Designing a minibinder against a Flavobacteriaceae response regulator

The surface this binder covered lay in the C-terminal part of its target, a response regulator from Flavobacteriaceae. It took in the edge of a beta strand, the helices on either side and a tail rich in hydrophobic residues. The binder, 80 residues long, met it with two strands and two helices. None of these designs was made or tested, so every structure and outcome here is a prediction.

The target sequence: MKMEKLKILLVDDDEDDRQFFADALDSLDMNTELVQLTDGEACLEYMNLYKNDGPNLLFLDLNMPIMNGFQCLERIRQQAEFNDVTIAIYSTSGAEKDIDETFNKGANIYLKKPASFQDLKNSLRQVIKTNWTYQKNDFSKENFLLKV

The starting binder: SPLPRPYAFIIIEDGLPVVFPFGEDVVDNQDETAERIEEVFAERIAGARSDEERAFFERMREQGLRFLAQFAARVEAARQ

Here is the predicted structure of the unmutated complex.
């Protein structure tokens, strides 16, 4: 659907980080819809309520109360109807353990939270571009692509 | 638990995206893919403009080799 809004869900318990993200996304002037939630339990509840009209792209913080991002990621990937949702971890952590664990649990993207507004804008543009490529299955099996 | 699909994994740090576009055929090409990871990141490390950028590419090379081994093992297990 060429004119369809990209539905983005941001799950992060930090109000400043949510606002920083929302401002950066809005500045891209892309056709997007953003829903903001504060924990993994709210995330699962939202996705199950709207499973026929749910998000294309989920940004998921790791450190959250009630249900953290690792638990949320695992729960989402246990439900086959959410297999096509692109999940980007959105965390202050650059720890190898966190990257490895989220990769093993089925995350598609690990985005370390940028400090600058411009870096966040660039990162969101890249994540959105990759989401479209992944969903279109544009990757060639014979290609290994590293992009800077 | 099952591997759901061919998979690209992306790490973005400070606006620098690195893409690991692994497919199901990775188990048939694992040594070649490892050589490609080493080759690409050796080039990026040699061209790095700062200690921070060099360290990032060094971490990404190691991360890529770990992801390759983990993904190939999971694909092999799923084929059984």
């Amino acid at each position: 659907m060429k004119m369809e809004k990209l539905k983005i869900l941001l799950v992060d318990d930090d109000e400043d980080d949510r606002q920083f993200f929302a401002d950066a996304l809005d500045s891209l002037d892309m056709n997007t819809e953003l829903v903001q939630l504060t924990d993994g339990e709210a995330c699962l509840e939202y996705m199950n309520l709207y499973k026929n009209d749910g998000p294309n792209l989920l940004f998921l913080d790791l450190n959250m109360p009630i249900m953290n991002g690792f638990q949320c990621l695992e729960r989402i990937r246990q439900q086959a109807e959410f297999n096509d949702v692109t999940i980007a971890i959105y965390s202050t952590s650059g720890a190898e353990k966190d990257i490895d664990e989220t990769f093993n649990k089925g995350a598609n993207i690990y985005l370390k939270k940028p400090a600058s507004f411009q870096d966040l804008k660039n990162s969101l543009r890249q994540v959105i571009k990759t989401n479209w490529t992944y969903q279109k299955n544009d990757f060639s099996k014979e290609n290994f692509l590293l992009k800077v | 638990s099952p591997l759901p699909r061919p998979y690209a994994f992306i790490i973005i740090e400070d606006g620098l995206p690195v893409v690991f576009p692994f497919g199901e055929d990775v188990v048939d090409n694992q040594d070649e893919t490892a050589e490609r990871i080493e080759e690409v990141f050796a080039e990026r490390i040699a061209g790095a403009r700062s200690d921070e950028e060099r360290a990032f590419f060094e971490r990404m090379r190691e991360q890529g080799l770990r992801f390759l081994a983990q993904f190939a093992a999971r694909v092999e297990a799923a084929r059984q």

Each variant added mutations to the running best and was compared with it.

With P17S, the binder was predicted to bind the target far more avidly. The proline, in the binder's second strand, had rested against the target's Q126 and V148, whereas serine formed a hydrogen bond with Q126. A small polar residue probably suited this glutamine better, and removing the proline ring may also have eased the strand. P17S was carried forward.

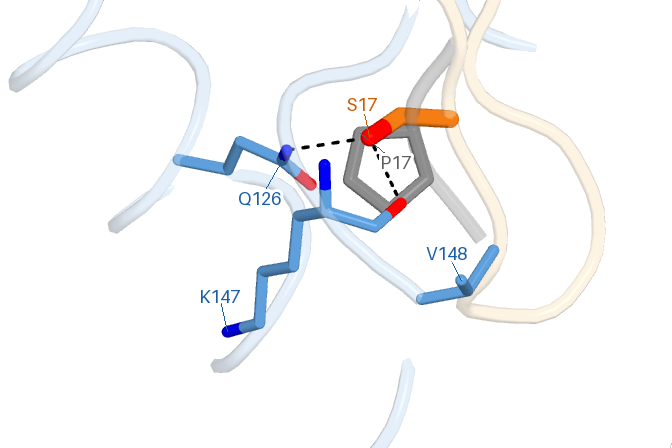
P17S beside target residues Q126, K147 and V148, with the old side chain in gray, the new one in orange and the target's residues in blue. In every panel, a dashed line is a polar contact in that particular model; the description keeps to bonds found in a majority of the models.

With E13F and V40P in place, predicted binding fell. In the first strand, E13 had formed a salt bridge with the target's K112, which phenylalanine traded for contacts with G94, I99, Y110 and K112. In the first helix, position 40 went from touching the target's F144 and L145 to touching L146. Either the lost charge pair or a helix strained by proline could have been responsible.

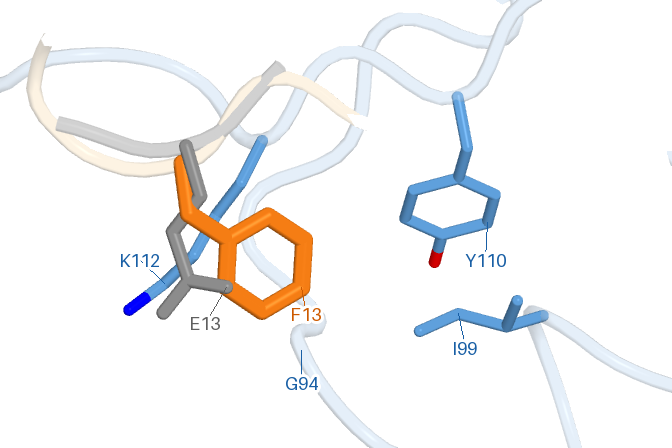
E13F with target residues G94, I99, Y110 and K112.

Introduced together, I12V and R66W lowered the computed affinity. I12 had joined the first strand to the target's sheet through backbone hydrogen bonds with Y110 and K112. In a shifted pose, valine lost these and lay against D119 and S123. In the second helix, tryptophan still touched the target's E96 and D100 but could not keep arginine's salt bridges to them. Either change might have moved the binder.

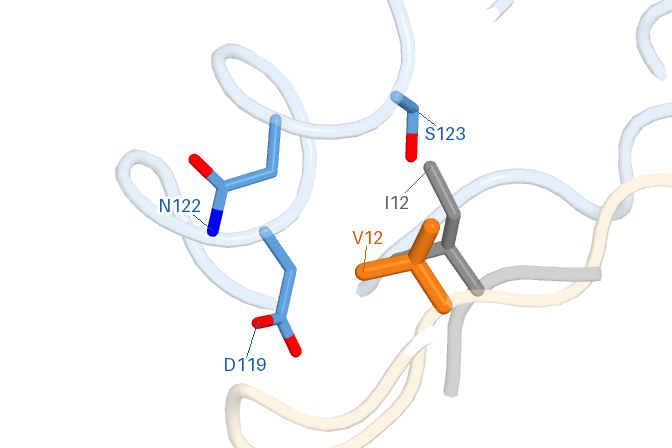
I12V with target residues D119, N122 and S123, the old binder laid onto the new pose.

With Y7F and Q63R, the binder was expected to bind less avidly. Y7, in the first strand, had only grazed the target's Y134, while phenylalanine settled against F103, N108 and Y134. In the second helix, arginine exchanged Q63's hydrogen bond to the target's D100 for a salt bridge with E96. The binder's F67 and F71 lost contact with I99 and F103 respectively, so disturbed packing along that helix may have outweighed the gains.

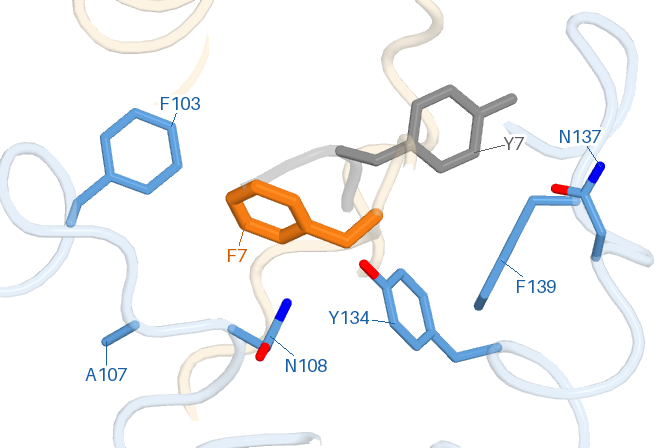
Y7F with target residues F103, A107, N108 and Y134.

With F9Y in place, modelled binding dropped. F9, in the first strand, sat among the target's F103 and A107 through Y110. Tyrosine kept those neighbors and added hydrogen bonds to T102 and the backbone of I99, so the contacts alone did not explain the decline. Burying a hydroxyl may have cost more than the new bonds repaid.

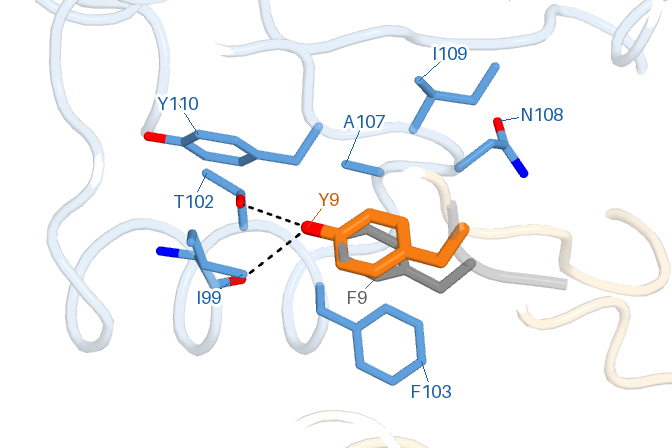
F9Y with target residues I99, T102, F103 and Y110.

Introduced into the binder, F20A and R66D left the predicted affinity severely compromised. The variant could not be placed reliably on the target, so its contacts were unknown. F20, in the second strand, had merely brushed the target's F144, but may have supported the binder's own fold. Aspartate at 66 put a negative charge where arginine had paired with the target's E96 and D100, making repulsion another plausible cause.

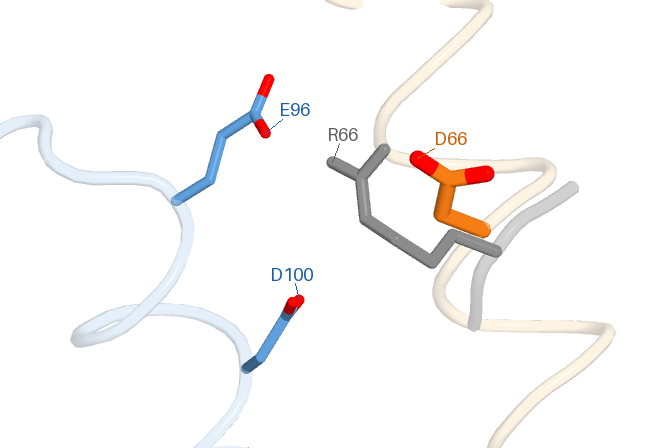
R66D with target residues E96 and D100, the variant laid onto the earlier design's pose.

With I10L and V40F, the binder was predicted to hold the target more tightly. In the first strand, leucine kept the backbone hydrogen bonds to the target's N108 and Y110 and the contacts with I109 and T130, and also reached Q126. Phenylalanine at 40 touched F144 and L146, where valine had touched F144 and L145. Both plausibly fitted their largely hydrophobic surroundings better, though their shares could not be separated. Both joined the running best.

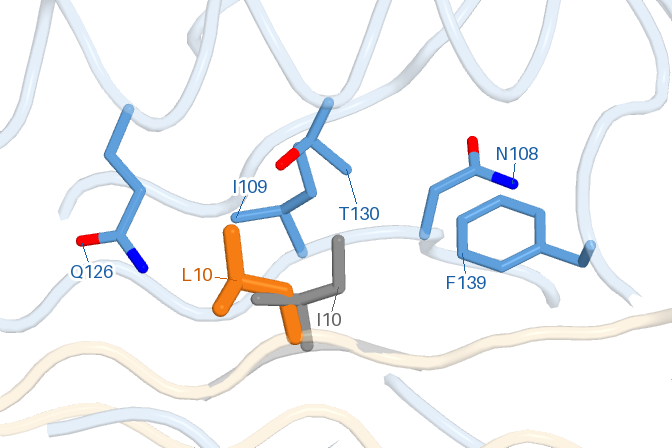
I10L with target residues N108, I109, Q126 and T130.

With R66Y in place, computed binding weakened. Tyrosine lay against the target's D100 and hydrogen-bonded to N104, but the salt bridges to E96 and D100 were gone. As a lone mutation, this gave clearer evidence that the acidic patch favored a positive charge at 66, consistent with the tryptophan and aspartate variants.

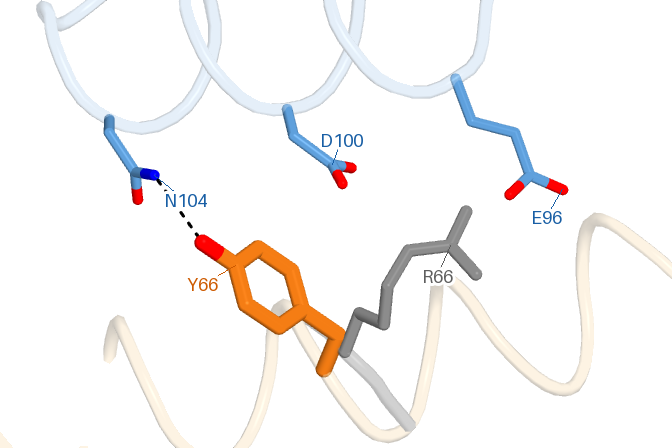
R66Y with target residues E96, D100 and N104.

Introduced as a pair, F9Y and F40P reduced the predicted affinity. Tyrosine again kept phenylalanine's neighbors and bonded to the target's T102. Proline at 40 retained L146 but lost F144. F9Y had already fared worse alone, so proline's own cost remained uncertain.

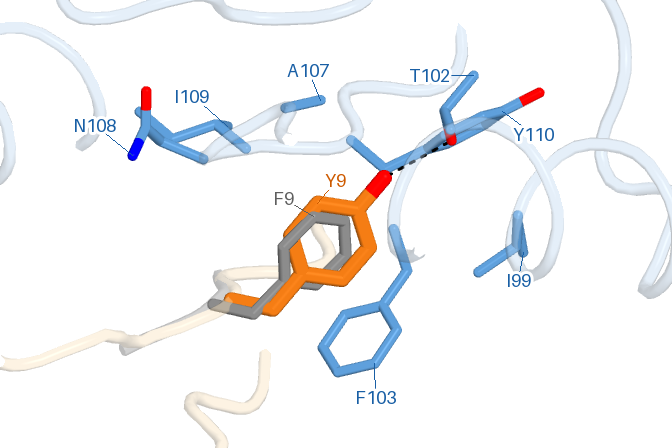
F9Y with target residues T102, F103, N108 and Y110.

With P21Q, the binder was expected to bind more avidly. This second-strand proline had leaned on the target's F144, while glutamine touched L145 and made a backbone hydrogen bond with L146. The binder's V19 also paired with the backbone of F144, and R36 bonded to that of K147. Proline lacks a backbone NH, so replacing it probably let the strand pair with the target's tail. P21Q was carried forward.

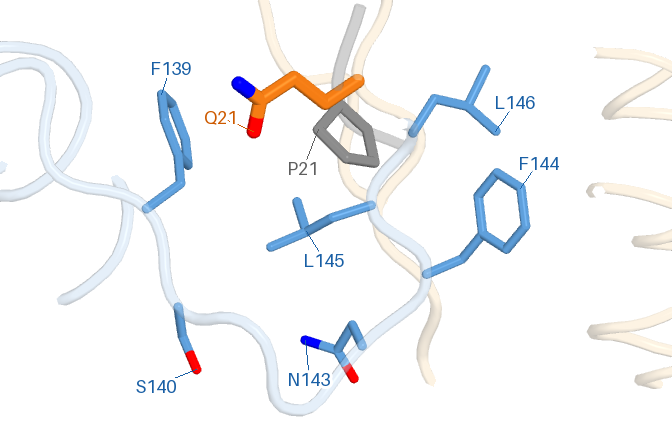
P21Q with target residues F144, L145 and L146.

With P6S in place, predicted binding stayed about level. The proline, in the binder's opening loop, had no consistent partner, and serine touched the target's F139. The binder's Y7 gained backbone partners in F103 and A107, while V19 lost its bond to F144. These changes may have cancelled out, and the mutation was not kept.

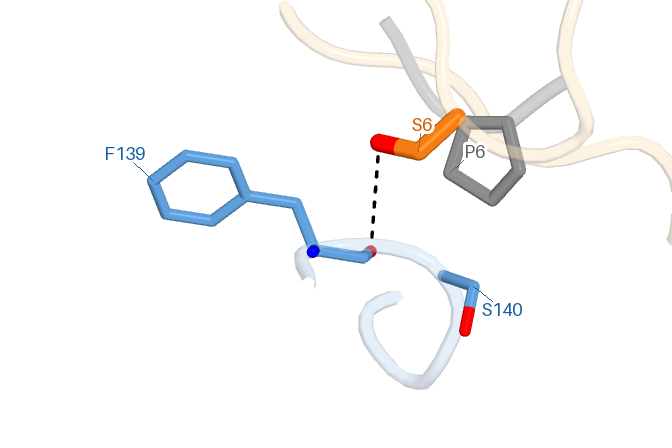
P6S with target residues F139 and S140.

Introduced into the binder, V19Q left the computed affinity roughly conserved. Valine had bonded to the backbone of the target's F144 and touched L145, whereas glutamine lay against Y134. That part of the tail pairing was apparently dispensable. The running best kept valine.

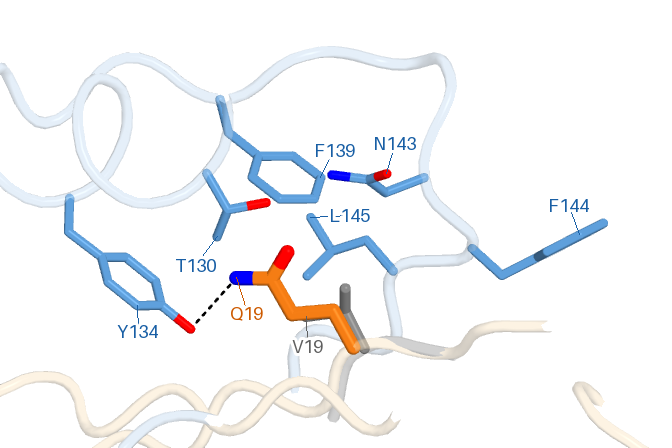
V19Q with target residues Y134, F144 and L145.

With F67M, the binder was predicted to bind much as before. F67, in the second helix, had covered the target's I99 and F103. Methionine held only F103, but the binder's F9 picked up I99, perhaps compensating. Phenylalanine was retained.

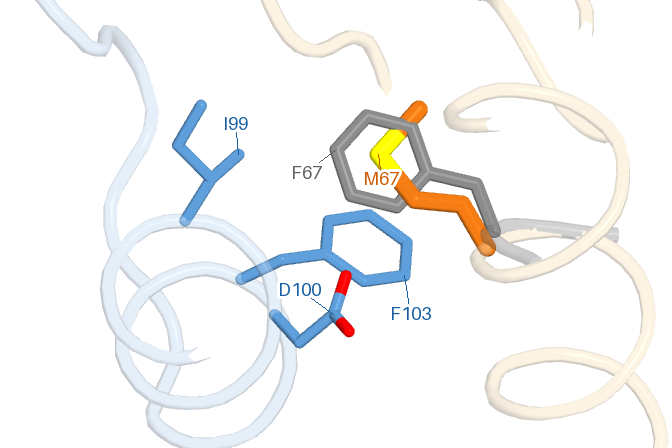
F67M with target residues I99, D100 and F103.

With F9K and R36M in place, modelled binding fell sharply. Of F9's neighbors on the target, lysine kept only F103. In the first helix, R36 had lain along L146 and K147 and bonded to the latter's backbone, while methionine found no lasting contact. A charge in a largely nonpolar pocket and a looser hold on the tail could both have contributed.

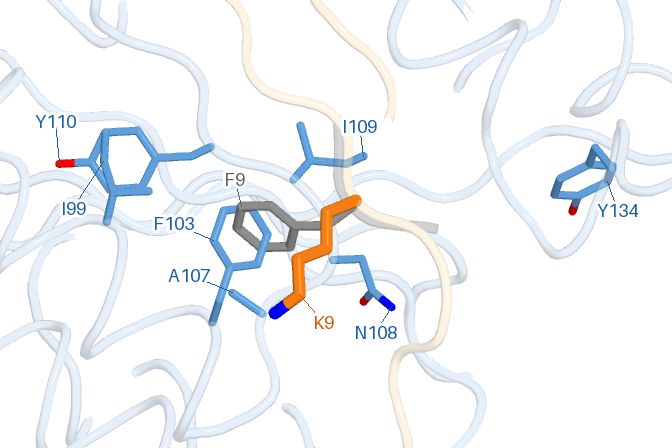
F9K with target residues F103, A107, N108 and Y110.

Introduced together, I12F and Q63R gave a much lower predicted affinity. Phenylalanine kept the backbone bonds at 12 and extended its contacts beyond the target's L111 and Q126 to I109, S123 and V127. Arginine again left D100 for E96. The binder's V19 and Q21 both lost their backbone bonds to the tail. The bulky ring may have pried the second strand away, though neither mutation was tried alone.

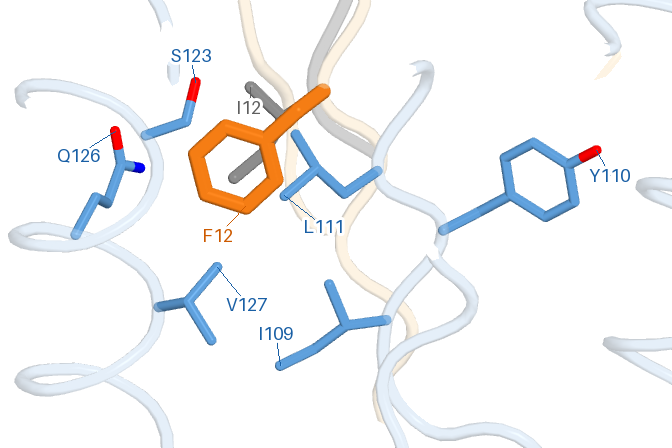
I12F with target residues I109, L111, S123, Q126 and V127.

With R36H and Q63K, the binder was expected to bind less avidly. Histidine lost arginine's hold on the target's L146 and K147. Lysine formed salt bridges with E96 and D100, but the binder's F67 lost I99, and Q70 lost its packing against F103 and N104. The added charge pairs seemingly could not offset these losses.

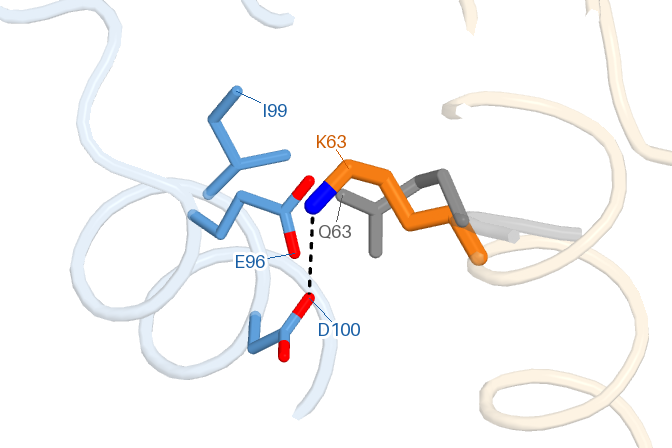
Q63K with target residues E96, I99 and D100.

With F67L in place, computed binding was little changed. Like methionine, leucine kept the target's F103 while the binder's F9 took over I99, suggesting that position 67 did not need an aromatic ring. The mutation was not kept.

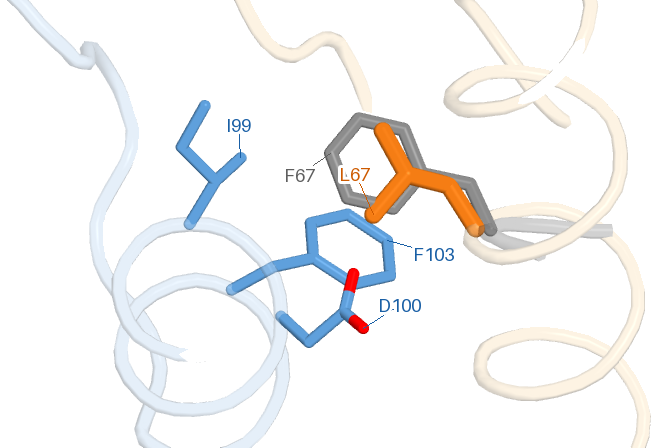
F67L with target residues I99, D100 and F103.

The best design overall carried I10L, P17S, P21Q and V40F. It was predicted to bind far better than the start, with a confidently modelled interface.

Its sequence: SPLPRPYAFLIIEDGLSVVFQFGEDVVDNQDETAERIEEFFAERIAGARSDEERAFFERMREQGLRFLAQFAARVEAARQ

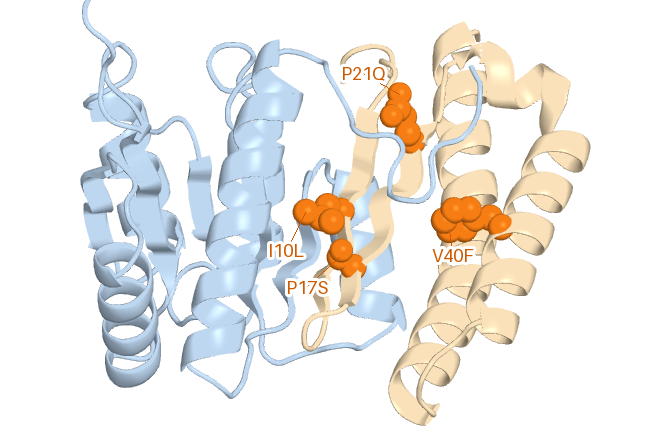
The final complex, with the target in pale blue, the binder in pale orange and the side chains that differ from the start as orange spheres.

For this target, the predictions favored a binder that paired backbones in two places: positions 10 and 12 with the target's N108, Y110 and K112, and the second strand with the tail around L146. The clearest gains came from replacing that strand's prolines, with serine at 17 facing Q126 and glutamine at 21. Phenylalanine suited binder position 9 beside the target's F103, and arginine suited 66 opposite E96 and D100. Position 67 accepted any of the hydrophobic side chains tried, and 6 and 19 tolerated polar replacements.

Less certainly, since these positions changed only in pairs, the predictions favored leucine at 10, isoleucine at 12, phenylalanine at 40 against the tail, arginine at 36 reaching K147 and glutamine at 63 bonded to D100. They argued against a hydroxyl or charge at 9 and against losing the positive charge at 66. Variants with proline at 40, a ring at 12 or a positive charge at 63 also fared worse, even when they gained contacts.